# Designing an antibody against a Bacillus group-specific protein

The target is a group-specific protein from Bacillus, possibly just one domain of it.

Target sequence: MNNNILDIKIDEQKIEELFLEELRKRLDHIEHRKMFWDMKELCRQTCMSGNSIRENWFYDERFPKFKIDGKWYFSALEVEKFLLM

Starting antibody Fv: VH: DVQLQESGPSLVKPSQTLSLTCSVTGDSVTSGAWSWIRKFPGNRLEYMGYVLSRGSTYYNPSLKSRISITRDTSKNQYYLDLNSVTTEDTATYYCANVLKGYWGQGTLVTVSA VL: DIVLTQSPATLSVTPGNSVSLSCRASQSIDDFLHWYQQKSHESPRLLIKAASTRVSGIPSRFSGSGSGTDFTLSINSVETEDFGMYFCQQYDDPPFTFGGGTKLEIK

This is the structural model for those sequences.
């Protein structure tokens, strides 16, 4: 995001501190859990094997999943929403 | 010991519906992803679709609205219906569970006037 | 659809020699790849799951390797019962497509 009204004398440490503070606030809002899971974390969070996830959820076209650099990832919130349907 | 067995007609006329049954023994159709796969003359394999443990289905977009996969849990069977067949649907049809590696014996279905 | 390209299309080999079969995916499929053997008039037989895990009951002369896009099935000291068709299949993203196959035949 380009904020064209930046003070060019802004301390880089101060900017980093503000970013980390905002990140911490967002993480606290989601109860201190990872926002995105890989398959390993999905298995851990649901107490299911990878095969069980595939047989029940993963291959369902409505299951929220996305791929980054050839690996599958899952939004924790969207998975929870899918499971409550 | 898991066995999958296809049954159904070996000859179907163009424009009709091809209907096949897969009978499963040694495992439950409510446990796994149960698939239909066909092999055309010339050894090309095509994945047709599946039904999952919870009953949801996937169909290959190449078959679009022509395909339906259903199951009957009381008989431990699942089914393929392929509508509006043409001679290009002539193939050996297999039921299979890809994740577990189970395949039926295959049944040749010829579509001919 | 994820395309799997198998090479070579045909391999001629004398029993006792070793061979390697190639399967290449059009995008990364991690290790979600199966290797099958299919002999004439038989259904496919799963040899290797997850690119490298030999299925119980499959002879140790069969092995699989690779991840991402490039995969190899190796057969050490080919036996006469090994001749037939070999297919790879991806199960990462449906439709779970197959390669075109490699025919292993006696030289």

The site runs from a helical stretch (I53 to W57) through a loop (F58 to R62) to strand residues K67 and W72. Antibody residues are labelled heavy or light and numbered sequentially along each chain; unlabelled residues are the target's.

All structures and outcomes here come from computational predictions assessed at the interface, not from measurements. Each step mutates the reference, the best design so far.

## The heavy chain along the helix and loop

Q: What does heavy K100R do to the predicted strength of the complex?

A: Nothing notable. The CDR-H3 lysine only grazes E55, whereas arginine forms a salt bridge with it. That is not enough to replace the reference.

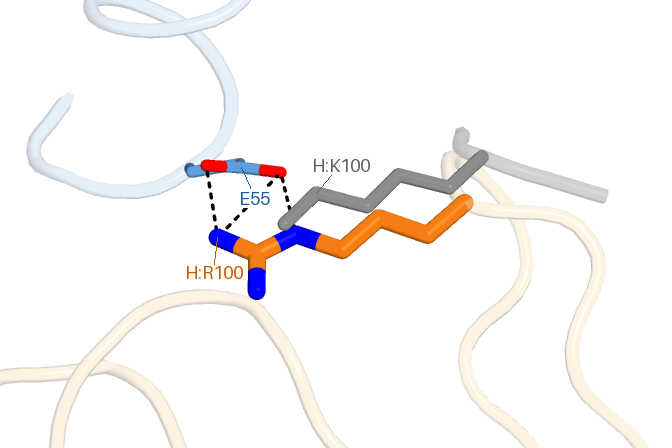
Heavy K100R beside E55, with the old side chain gray, the new one orange and target residues blue. Here and below, any dashes link polar atoms that lie close in one sampled model; a bond that most other predictions lack is treated as absent in the text.

Q: How does heavy Y58S change predicted affinity?

A: It probably leaves it unchanged. The CDR-H2 tyrosine hardly reaches E61, while serine rests against it and hydrogen-bonds to it. Light D92 also gains a salt bridge with R54, yet the reference stays.

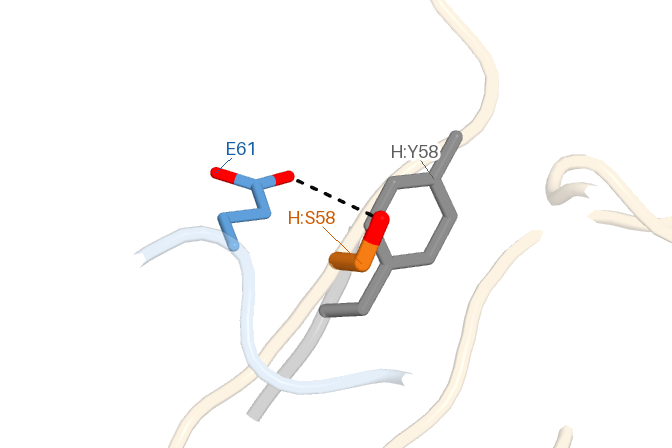
Heavy Y58S near E61.

Q: Do heavy L52R and L99I together raise, lower or preserve predicted binding?

A: They roughly preserve it, and neither is kept. Heavy I99 lies against R54 and Y59 as leucine does. Heavy R52 trades packing on Y59 and D60 for E61, but approaches the like charge of K65, so gains and losses may cancel.

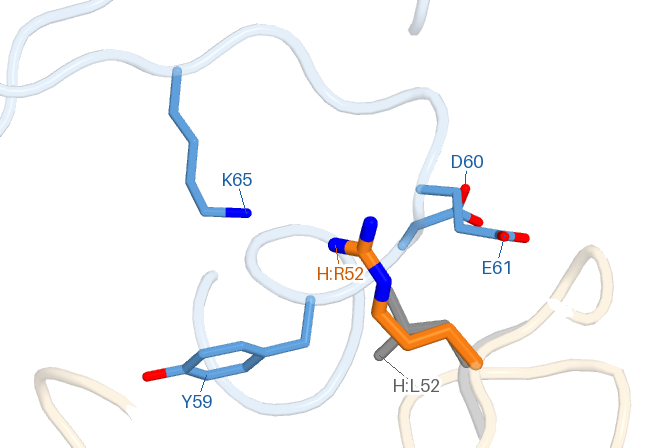
Heavy L52R with Y59, D60, E61 and K65, the old binder laid onto the new pose.

Q: What outcome do you predict for complex formation with heavy L52Y?

A: It is predicted to be strongly favoured, and this becomes the reference. In CDR-H2, leucine touches Y59 and D60. Tyrosine adds packing against E55, N56 and W57, and hydrogen-bonds to the backbone at R54 and N56 through Y59. Its ring and hydroxyl seem well suited to the end of the helix, where backbone groups often lack partners. Heavy G32 also bonds to E55, and light Y91 and D92 engage R54.

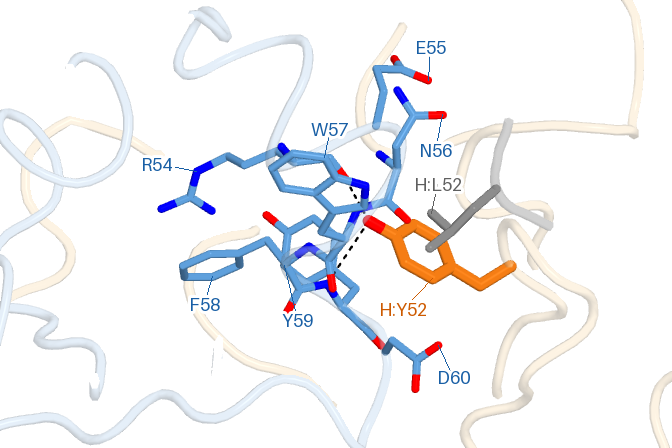
Heavy L52Y against R54 through D60.

## The light chain and the surrounding heavy loops

Q: True or false: the light D92Q variant is predicted to bind less tightly than the reference.

A: True, so it is dropped. The CDR-L3 aspartate forms salt bridges with R54 and K67 and hydrogen-bonds to W72. Glutamine retains only a hydrogen bond to K67 and packing on W72. This basic patch appears to prefer a negative charge.

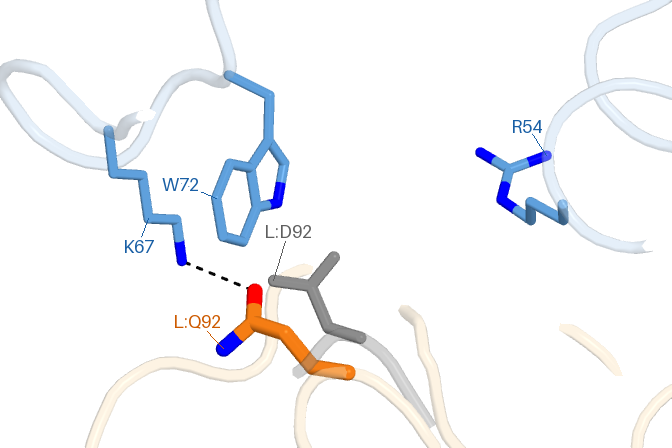
Light D92Q with R54, K67 and W72.

Q: What do heavy S56L, light D92L and light P94S do to the modelled complex?

A: They weaken it greatly, leaving no reliable pose. In the reference, heavy S56 hydrogen-bonds to D60, light D92 holds both salt bridges and light P94 touches Y59. Leucine can replace neither polar interaction, but the blame cannot be apportioned.

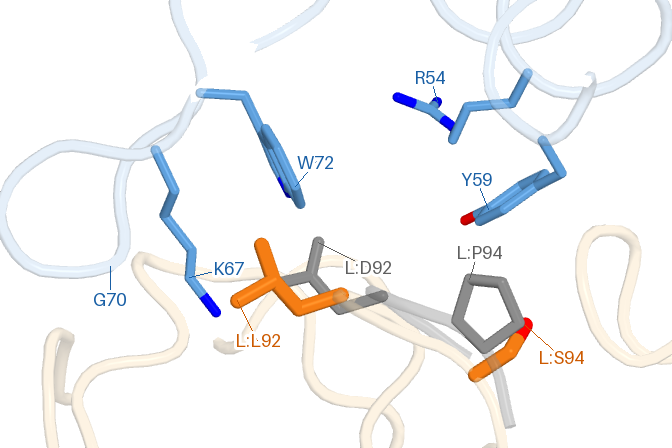
Light D92L and P94S with R54, Y59, K67, G70 and W72.

Q: How do heavy Y50S, heavy K100P and light F96R change predicted affinity?

A: They probably lower it sharply, and the antibody cannot be placed with confidence. Heavy K100 has little contact to lose, but heavy Y50 and light F96 both pack against Y59, the former also bonding to its backbone. Removing both rings is a plausible cause.

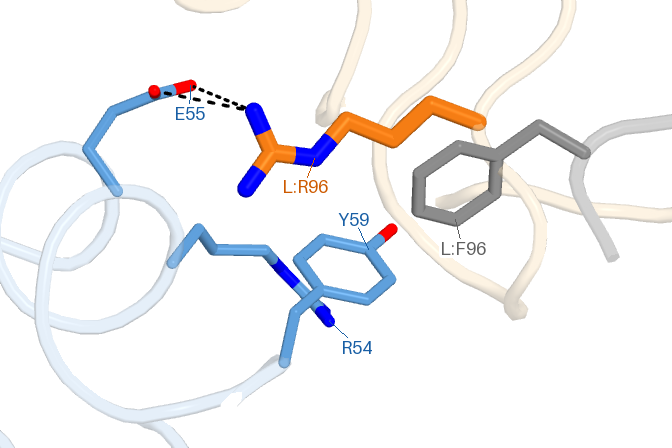
Light F96R near R54, E55 and Y59.

Q: Do heavy S53Y and light S28H raise, lower or preserve predicted binding?

A: They lower it. Heavy Y53 still touches N56 but loses serine's hydrogen bond to the E55 backbone. In CDR-L1, light H28 still touches G70 but loses a backbone bond to K67. Either loss could matter.

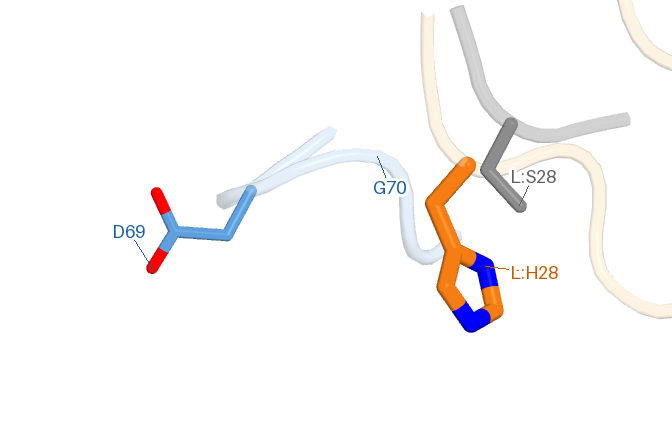
Light S28H beside D69 and G70.

Q: What do you predict for complex formation with heavy G32R and S56K?

A: It is predicted to be strongly disfavoured, with no dependable pose. In the reference, heavy G32 in CDR-H1 meets E55 backbone to backbone, and heavy S56 bonds to D60. Positive charges look complementary to these acids, but the long side chains may not fit.

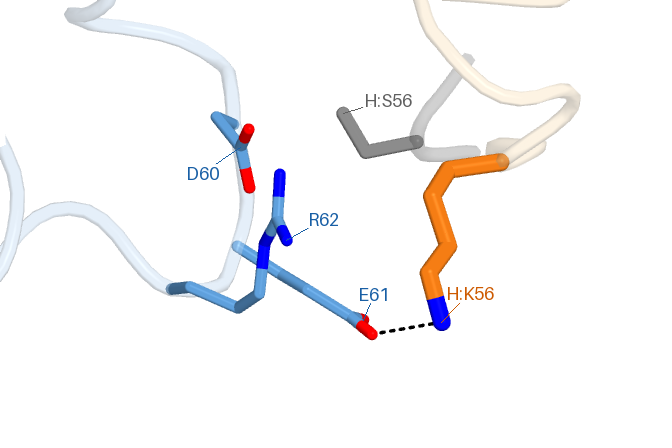
Heavy S56K near D60, E61 and R62.

Q: True or false: the variant with heavy Y52W, S56N and L99E is predicted to bind less tightly than the reference.

A: True, by a wide margin, and no convincing pose emerges. Tryptophan lacks the hydroxyl of heavy Y52, asparagine enlarges the residue facing D60, and glutamate puts an acid where leucine touches E55 and Y59. Any of these could contribute.

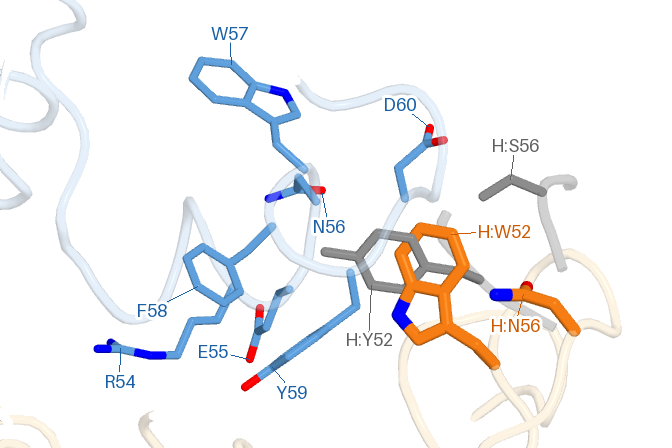
Heavy Y52W and S56N with R54 through D60.

## The heavy chain around E55 and Y59

Q: What do heavy A33L and K100R do to the predicted strength of the complex?

A: They strengthen it, and both join the reference. The CDR-H1 alanine makes no lasting contact, while leucine reaches Y59. Arginine again pairs with E55, and heavy G32 loses its bond there. Since heavy K100R alone is neutral in an earlier background, leucine may matter more, though it is never tested singly.

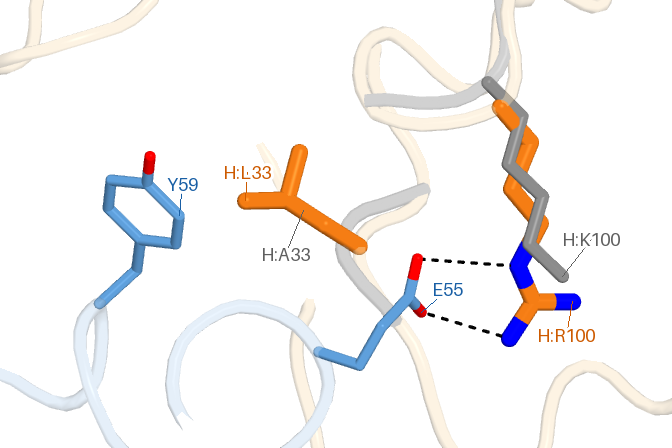
Heavy K100R and A33L with E55 and Y59.

Q: How does heavy S53D change predicted affinity?

A: It probably lowers it. Aspartate keeps serine's contact with N56 but loses the hydrogen bond to the E55 backbone. A carboxylate cannot donate such a bond, and it may also be repelled by E55.

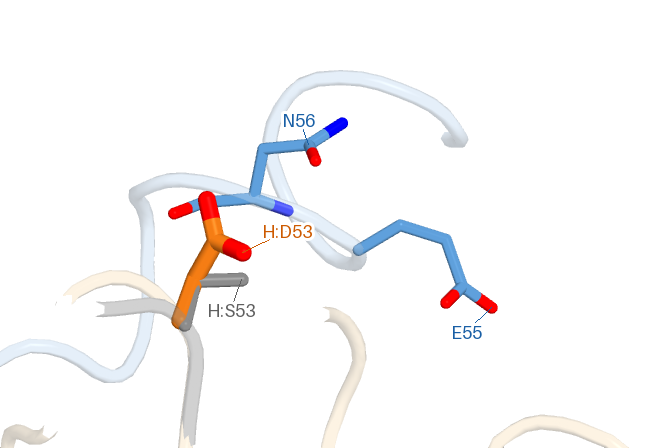
Heavy S53D beside E55 and N56.

Q: Do heavy L33I and S56N raise, lower or preserve predicted binding?

A: They lower it. Isoleucine still touches Y59, but asparagine gives up serine's bond to D60 and only brushes the loop. Heavy Y50 also stops packing on Y59, and light D93 on W72, suggesting a looser fit even though heavy G32 regains its bond.

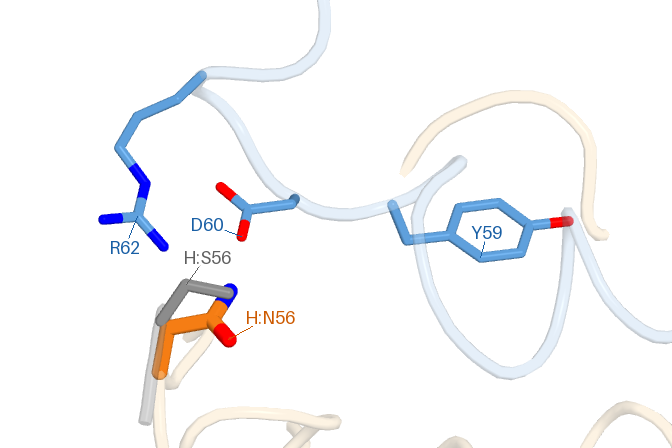
Heavy S56N near Y59, D60 and R62.

Q: What do you predict for complex formation with heavy Y52F, heavy S53N and light F96P?

A: It is predicted to be disfavoured. Heavy F52 keeps tyrosine's packing but none of its hydrogen bonds. Heavy N53 bonds to the backbone of both E55 and N56, and light P96 still touches Y59. The missing hydroxyl is the likeliest explanation, although it is not isolated.

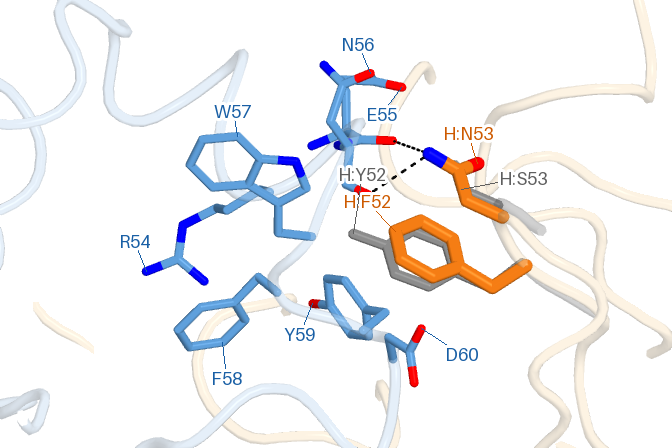
Heavy Y52F and S53N with R54 through D60.

Q: True or false: the variant with heavy T30S, S53N and S56A is predicted to bind less tightly than the reference.

A: False; it is predicted to bind more tightly, and all three mutations carry forward. Heavy position 30 makes no stable contact either way. Heavy N53 adds a bond to the N56 backbone, heavy A56 packs on D60 instead of bonding to it, and heavy R54 gains a backbone bond to R62. No single mutation can be credited, but the D60 hydrogen bond appears dispensable.

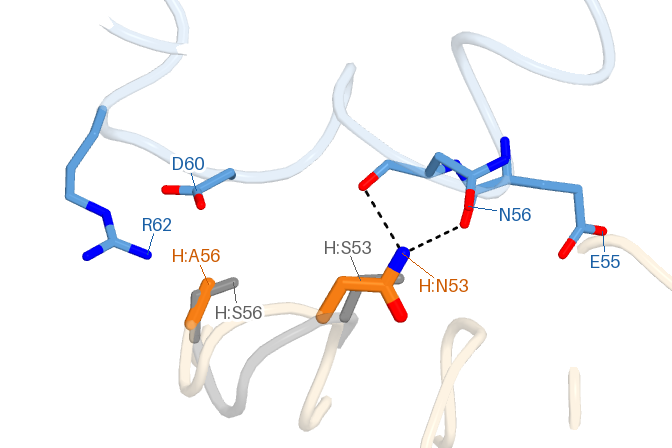
Heavy S53N and S56A with E55, N56, D60 and R62.

## Both chains around the helix

Q: What do light F32W, Y91W and D93Y do to the modelled complex?

A: They weaken it greatly. Light W32 extends its packing from R54 to M39, F58 and W72, and light Y93 stays against W72. However, light W91 loses the backbone bond to R54, light D92 its salt bridge with R54, and light Q27 its bond to K67. The extra bulk seems to displace polar contacts.

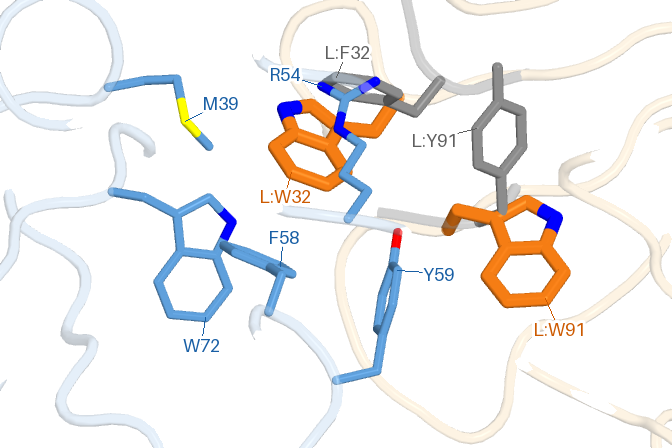
Light F32W and Y91W with M39, R54, F58, Y59 and W72.

Q: How do heavy Y52A, R54N and L99N change predicted affinity?

A: They probably lower it sharply, and the pose shifts. Heavy A52 merely grazes E55, and heavy N54 loses arginine's contacts with R62 and F82. Heavy N99 leaves E55 and Y59 for N51 and R54, while heavy Y50 lets go of Y59. Losing the tyrosine's anchoring plausibly drives much of this.

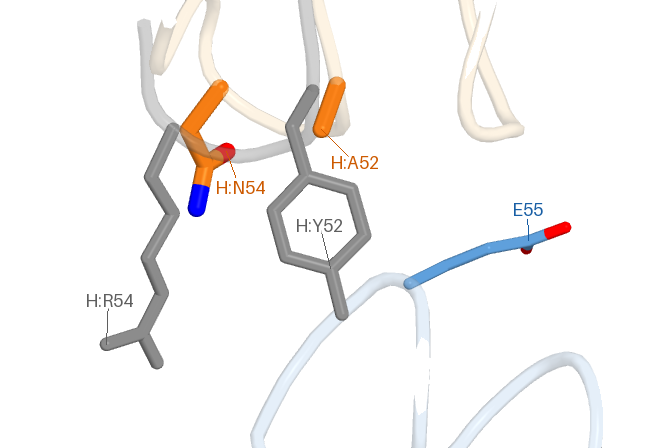
Heavy Y52A and R54N with E55, the old binder laid onto the new pose.

Q: Does heavy G32T raise, lower or preserve predicted binding?

A: It roughly preserves it, so the reference stands. Threonine hydrogen-bonds to E55, which glycine scarcely touches. Meanwhile heavy N53 exchanges its E55 backbone bond for another to N56, so the changes may balance.

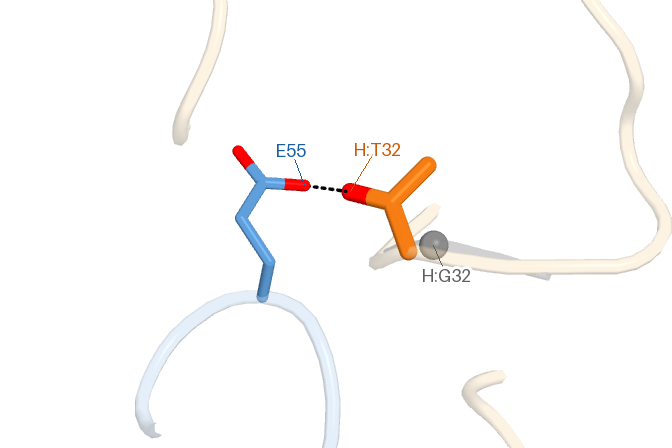
Heavy G32T beside E55.

## What the target wants

The best design carries heavy T30S, A33L, L52Y, S53N, S56A and K100R. It is predicted to bind far better than the start, with moderate confidence in the modelled interface.

Final design: VH: DVQLQESGPSLVKPSQTLSLTCSVTGDSVSSGLWSWIRKFPGNRLEYMGYVYNRGATYYNPSLKSRISITRDTSKNQYYLDLNSVTTEDTATYYCANVLRGYWGQGTLVTVSA VL: DIVLTQSPATLSVTPGNSVSLSCRASQSIDDFLHWYQQKSHESPRLLIKAASTRVSGIPSRFSGSGSGTDFTLSINSVETEDFGMYFCQQYDDPPFTFGGGTKLEIK

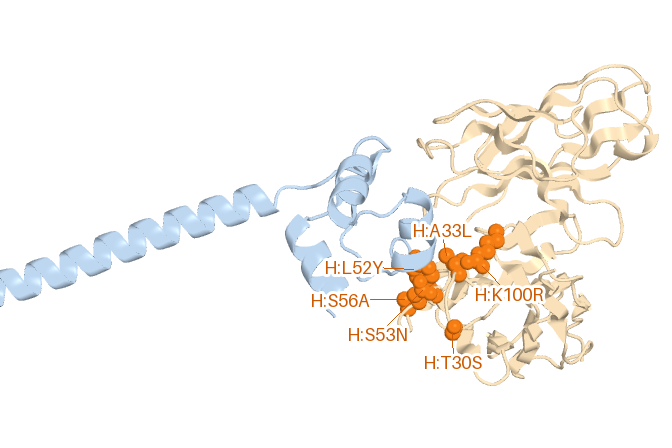
The whole final complex, with the target pale blue, the binder pale orange and side chains that differ from the start as orange spheres.

The predictions most clearly favour tyrosine at heavy 52, combining packing with backbone hydrogen bonds from R54 to Y59. Around Y59 they favour aromatic and aliphatic side chains: heavy L33, Y50 and L99, and light F96. R54 and K67 prefer an acid at light 92.

More tentatively, they favour a compact, neutral hydrogen-bond donor at heavy 53 and a small residue at heavy 56. Arginine at heavy 100 suits E55, although that salt bridge alone brings no clear gain.

They argue against an acid at heavy 53, neutralizing light 92, stripping the rings around Y59, enlarging heavy 56 and adding bulk at several light-chain contacts at once.